Q: What is the target?

A: It is an HTH_3 family transcriptional regulator from Flavobacteriaceae, or possibly one domain of it. The binder is a nanobody.

Q: The target sequence is MGKFDKSSDVATDMIFKFIKDRMKEKQITQFELAEMIGINESTLIRNFKKETAMPLATYLKICGALELRPYLIPAEADKNYMQRMFFN

The starting nanobody is QVQLQESGGGLVQPGGSLRLSCAASGSISDMNILGWYRQDPGKGRELVALILKVGTTYYAGSVKGRFTISRDNAKNTVYLEMSSLKPEDTAVYYCNAIKRIGEHVREDFWGQGTQVTVSS

Modelled complex:
């Protein structure tokens, strides 16, 4: 088990929960999301269950379909950095 | 078995508008997803717009803000309002309906397509 495996696993769970909450907010089912992004529903289900790794391209398409803008924020970021990232 | 028939295609100048209609031979109220796809000769079919059972719509980036998908369940008809048409919108447009009939079973219904040509 690599140095970052546990934190990656936890972060993935947090991201998937956010995505599923966003799907509920927009009333989009997994079946519908799969069609919007052009993949088989069974593939998406396995990705969400972490039975197979979700490709980065799939994650980005999900974000686009759900009108989410994924940003990377440095861990040392402060309030001013956050304002520049979200309000520019 | 549901049959879909598109109409409303034709030749239009750039900047023009067209309304496509898709008449279904049966109820569309139970369809999970209704949509429009388009295809250039020799290329793959691409998504244009979807309307979900709950009314949520989704558009390809290239048409967002210019095209509007809608449905009329009483008339069993799906529409695509196209405005500000560009030459790159030239394609055969296909109506699609998808019904989930089981956990891993779905039915896809496709129309025959209608040609849209945007040219001066």
């Amino acid at each position: 088990m690599g140095k970052f495996d546990k934190s990656s696993d936890v972060a993935t769970d947090m991201i998937f929960k956010f995505i599923k909450d966003r799907m509920k907010e927009k009333q989009i089912t997994q079946f519908e999301l799969a069609e919007m992004i052009g993949i088989n529903e069974s593939t998406l289900i396995r990705n969400f269950k972490k039975e197979t790794a979700m490709p980065l391209a799939t994650y980005l398409k999900i974000c686009g379909a759900l009108e989410l803008r994924p940003y990377l924020i440095p861990a040392e970021a402060d309030k001013n950095y956050m304002q520049r990232m979200f309000f520019n | 078995q549901v049959q879909l028939q598109e109409s409303g295609g034709g030749l239009v100048q750039p900047g023009g508008s067209l309304r496509l209609s898709c008449a279904a031979s049966g109820s569309i109220s139970d369809m999970n997803i209704l949509g429009w796809y388009r295809q250039d000769p020799g290329k793959g079919r691409e998504l244009v717009a979807l309307i979900l059972k709950v009314g949520t719509t989704y558009y390809a980036g290239s048409v967002k803000g210019r095209f509007t998908i809608s449905r009329d369940n009483a008339k069993n008809t799906v529409y695509l309002e196209m405005s500000s048409l560009k030459p790159e919108d030239t394609a055969v447009y296909y109506c699609n309906a998808i019904k989930r009939i089981g956990e891993h079973v779905r039915e896809d219904f496709w129309g025959q397509g209608t040609q849209v040509t945007v040219s001066s």

Where do they meet?

A: On a largely helical patch of the target, where Phe31, Met36 and Ala65 offer nonpolar surface among acidic Glu32, Glu35, Glu41 and Glu67. Numbering is sequential along each chain, with no antibody scheme. All structures and binding effects here are computed predictions, not laboratory measurements.

Q: What happens with asparagine in place of the nanobody's Leu52, in CDR2?

A: Predicted binding is stronger. Leucine only rests against target Glu32, whereas asparagine also hydrogen bonds to it and to the backbone of target Gln27. The amide seems to anchor CDR2 against a target loop: binder Val54 now meets Gln27, and binder Thr56 reaches Lys26 and Ile28. This variant becomes the parent sequence, on which further replacements are made.

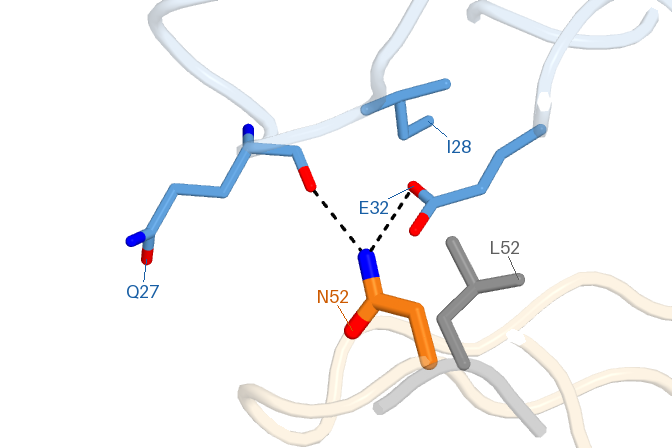
Asparagine in place of Leu52 near target Gln27, Ile28 and Glu32, with the old side chain gray, the new one orange and target residues blue. These views use one predicted model apiece and draw its polar contacts as dashes; the text goes by what most predictions agree on, which may be fewer bonds.

Q: And valine in place of that Asn52?

A: It is predicted to bind worse. Valine touches target Glu32 and Met36 but cannot make either hydrogen bond, and binder Lys64 loses its salt bridge to target Glu67. Like leucine, it probably lacks the polarity this spot favors. Asn52 stays.

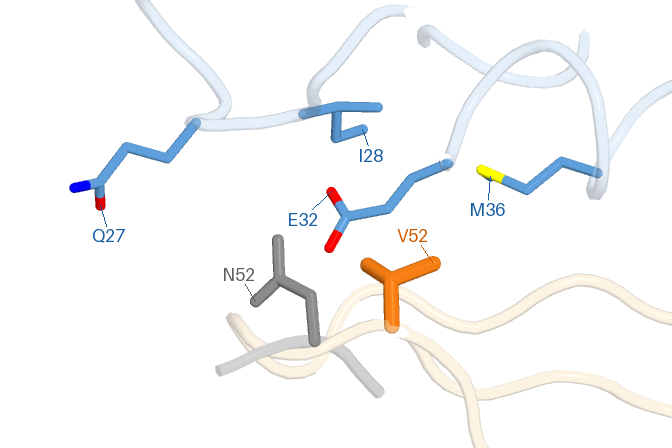
Valine in place of Asn52, with target Gln27, Ile28, Glu32 and Met36.

Q: What about aspartate in place of Arg100, in CDR3?

A: That is predicted to be very damaging. Arginine lies against target Phe31 and forms a salt bridge with Glu41. The variant has no reliable modelled placement, so its contacts are unknown, but a negative charge plausibly suits this acidic surface poorly.

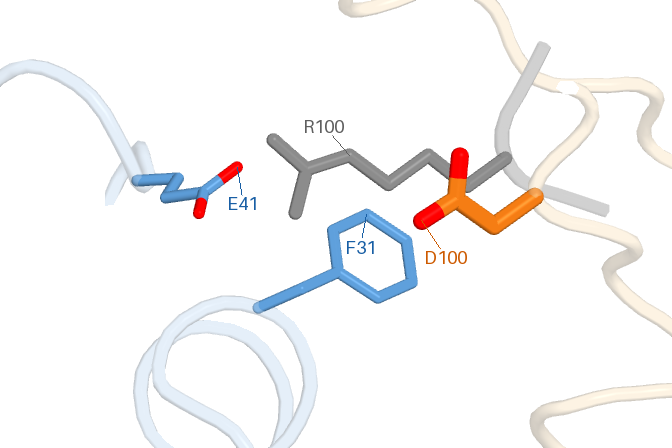
Aspartate in place of Arg100, with target Phe31 and Glu41.

Q: How does leucine in place of Ile33, in CDR1, fare?

A: It is predicted to improve binding. Isoleucine contacts target Phe31, Glu32 and Glu35, while leucine keeps only the glutamates. Its different branching may fit better, though the contacts do not explain the gain. Leu33 joins Asn52 in the parent sequence.

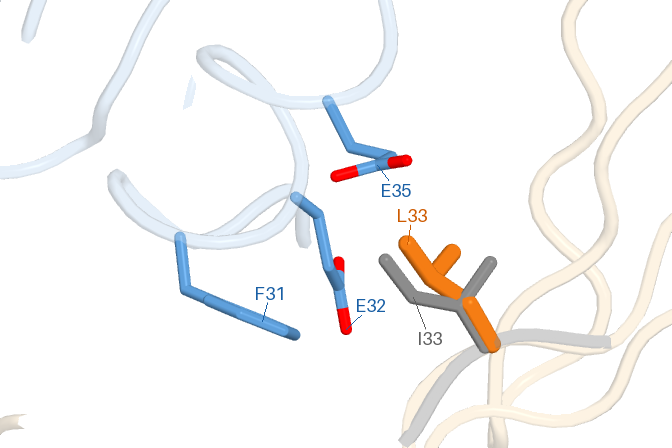
Leucine in place of Ile33, with target Phe31, Glu32 and Glu35.

Q: What does aspartate do in place of Tyr58, in CDR2?

A: Predicted binding is weaker. Tyrosine covers target Met36 and Ala65 and hydrogen bonds to the Met36 backbone. Aspartate retains only some contact with Met36, and is probably too short and polar for this patch.

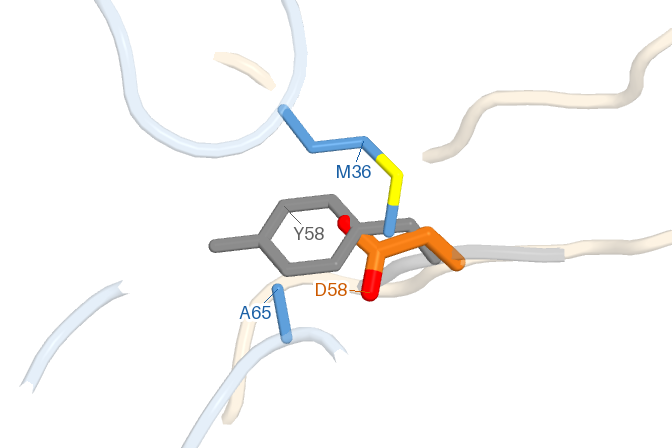
Aspartate in place of Tyr58, with target Met36 and Ala65.

Q: And phenylalanine in place of Tyr58?

A: This replacement is predicted to be tolerated, with little change. The hydrogen bond disappears, but the ring still covers target Met36 and Ala65, suggesting that it matters more than the hydroxyl. The parent sequence keeps tyrosine.

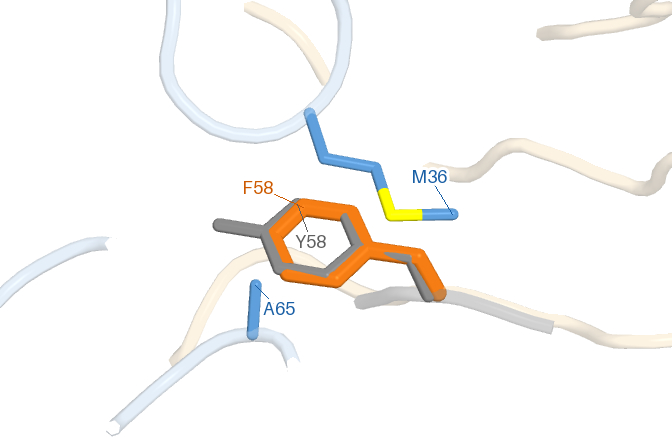
Phenylalanine in place of Tyr58, with target Met36 and Ala65.

Q: What about aspartate in place of Leu33?

A: It is predicted to impair binding severely. Leucine sits against target Glu32 and Glu35; aspartate touches Phe31 and Glu32, likely repelling the latter. Binder Leu50 also loses target Met36, and binder Ile98 and Arg106 both lose Glu35, so the disturbance appears to spread.

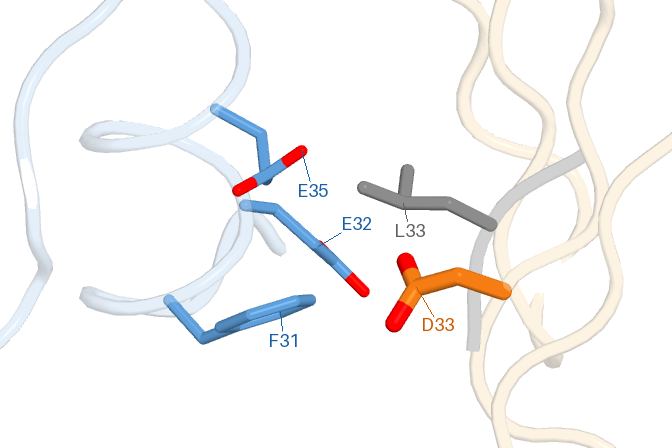
Aspartate in place of Leu33, with target Phe31, Glu32 and Glu35.

Q: What follows from histidine in place of Arg106, in CDR3?

A: The variant is predicted to bind worse. Both side chains touch target Phe31, but only arginine forms a salt bridge with Glu35. Histidine is shorter and mostly uncharged at neutral pH, which probably accounts for the loss.

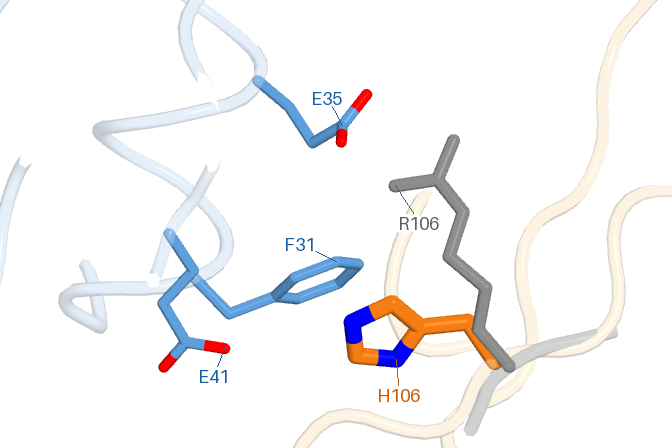
Histidine in place of Arg106, with target Phe31, Glu35 and Glu41.

Q: And threonine in place of Leu50, in CDR2?

A: Predicted binding is weaker. Leucine nestles against target Glu35 and Met36, while threonine only grazes Met36. Filling this space seems to take a longer nonpolar side chain.

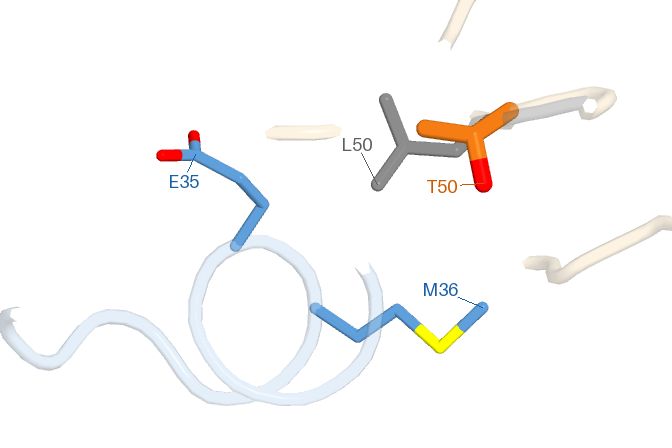
Threonine in place of Leu50, with target Glu35 and Met36.

Q: How does aspartate in place of Thr56, also in CDR2, fare?

A: It is predicted to bind far worse. Threonine hydrogen bonds to the backbone of target Lys26 and leans on Ile28; aspartate merely brushes Gln27. Binder Leu33 gains contact with target Phe31, but binder Asn52 and Val54 both let go of Gln27. Threonine's hydroxyl and methyl groups apparently help hold CDR2 against the target loop.

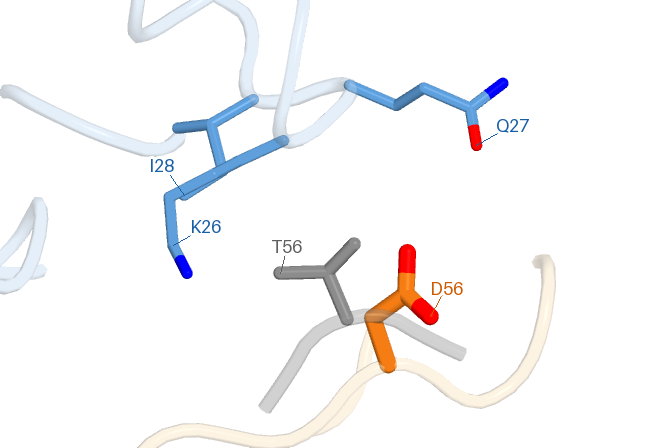
Aspartate in place of Thr56, with target Lys26, Gln27 and Ile28.

Q: What about aspartate in place of Arg100, now that the parent sequence has Leu33?

A: It is again predicted to impair binding. Arginine's contact with target Phe31 and salt bridge to Glu41 give way to no lasting contact, consistent with a need for both length and positive charge.

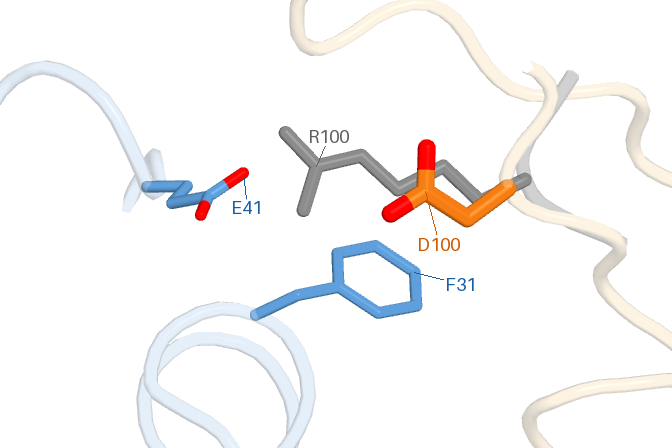
Aspartate in place of Arg100, with target Phe31 and Glu41.

Q: And isoleucine in place of Val54, in CDR2?

A: Predicted binding is weaker. Both residues rest on target Gln27, so the contacts offer no explanation, and valine stays.

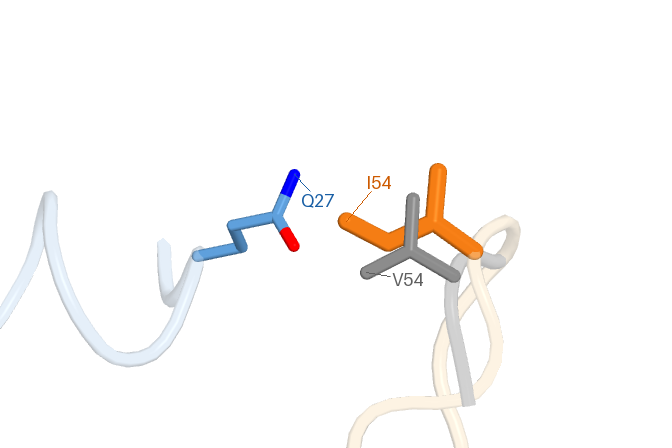
Isoleucine in place of Val54, with target Gln27.

Q: What does proline do in place of Arg100?

A: It is predicted to be highly damaging. Proline holds neither target Phe31 nor Glu41. Binder Arg106 switches its salt bridge from target Glu35 to Glu41, and binder Ile98 loses Glu35. Since proline is uncharged, losing arginine seems costly even without repulsion, though a stiffer backbone may contribute.

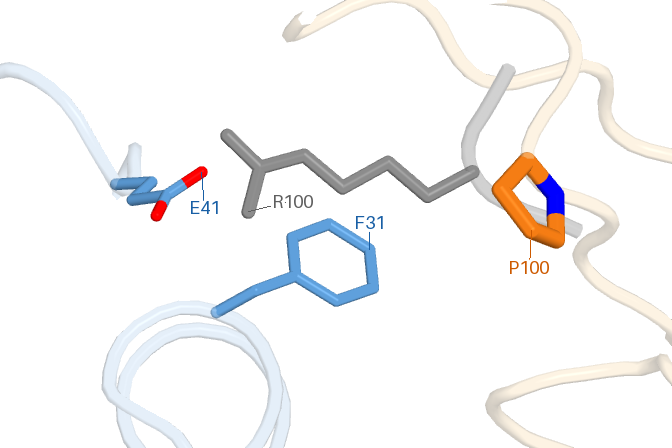
Proline in place of Arg100, with target Phe31 and Glu41.

Q: And proline in place of Glu103, in the same loop?

A: Predicted binding is essentially unchanged. Glutamate only skims target Glu41 and proline makes no consistent contact, so there is probably little to lose. The parent sequence keeps Glu103.

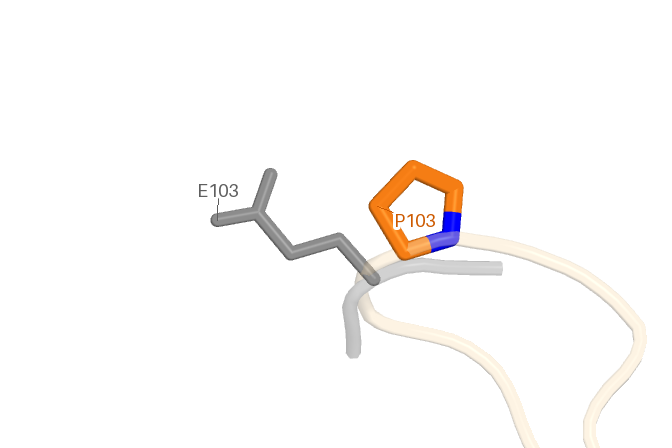
Proline in place of Glu103, with no target residue close enough to draw.

Q: What about asparagine in place of Gly102, also in CDR3?

A: This is predicted to be advantageous. Glycine has no stable contact, and asparagine only brushes target Glu41. However, binder Arg100 now presses against Glu41 besides bridging to it, and binder Glu103 meets target Ile45. The benefit may be indirect, with a less flexible residue settling the loop. Asn102 enters the parent sequence.

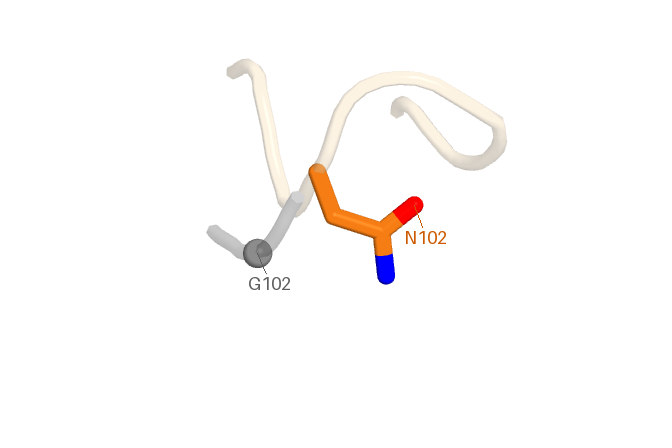
Asparagine in place of Gly102, with no target residue close enough to draw.

Q: With Asn102 present, how does aspartate in place of Arg100 fare?

A: Predicted binding is much weaker. Arginine's hold on target Phe31 and Glu41 vanishes, and aspartate finds no steady partner. Binder Arg106 gains a salt bridge to Glu41, but binder Asn32 loses target Phe31, and binder Tyr37 and Ile98 lose Glu35. Arg100 appears to steady the wider interface, and it stays.

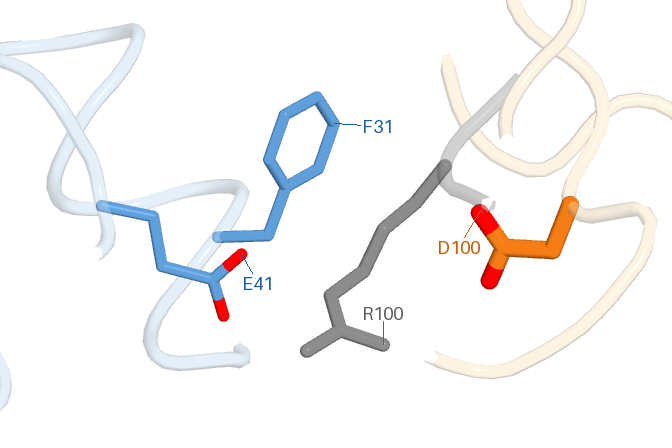
Aspartate in place of Arg100, with target Phe31 and Glu41.

Q: Which design is best overall?

A: The one combining Leu33, Asn52 and Asn102. It is predicted to bind far better than the starting nanobody, with a confidently modelled interface.

Its sequence is QVQLQESGGGLVQPGGSLRLSCAASGSISDMNLLGWYRQDPGKGRELVALINKVGTTYYAGSVKGRFTISRDNAKNTVYLEMSSLKPEDTAVYYCNAIKRINEHVREDFWGQGTQVTVSS

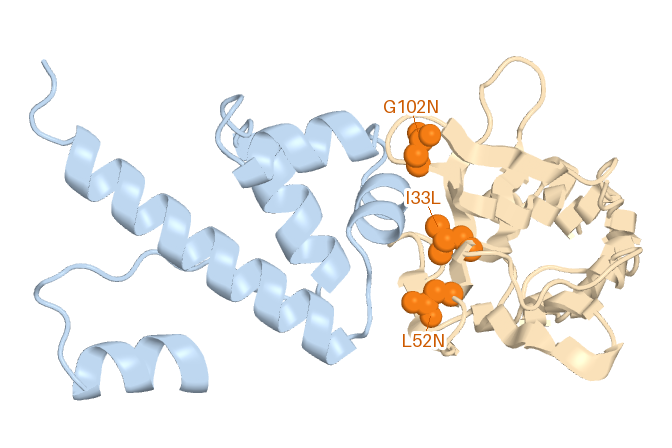
The final complex, with the target pale blue, the binder pale orange and side chains that differ from the start as orange spheres.

Q: What does this target want from a binder?

A: The predictions favor long, positive side chains facing its glutamates: binder Arg100 at target Glu41 and Arg106 at Glu35, both also lying against Phe31. Around target Met36 they favor nonpolar bulk, with leucine at binder position 50 and an aromatic ring at 58. Along the target loop they favor compact hydrogen bonders, binder Asn52 and Thr56, with valine between them at 54. Leucine suits binder position 33 and asparagine suits 102, while 103 appears more permissive.

The predictions argue against aspartate at binder positions 33, 56, 58 and 100, proline at 100, nonpolar residues at 52, isoleucine at 54, and shortening Leu50 or Arg106.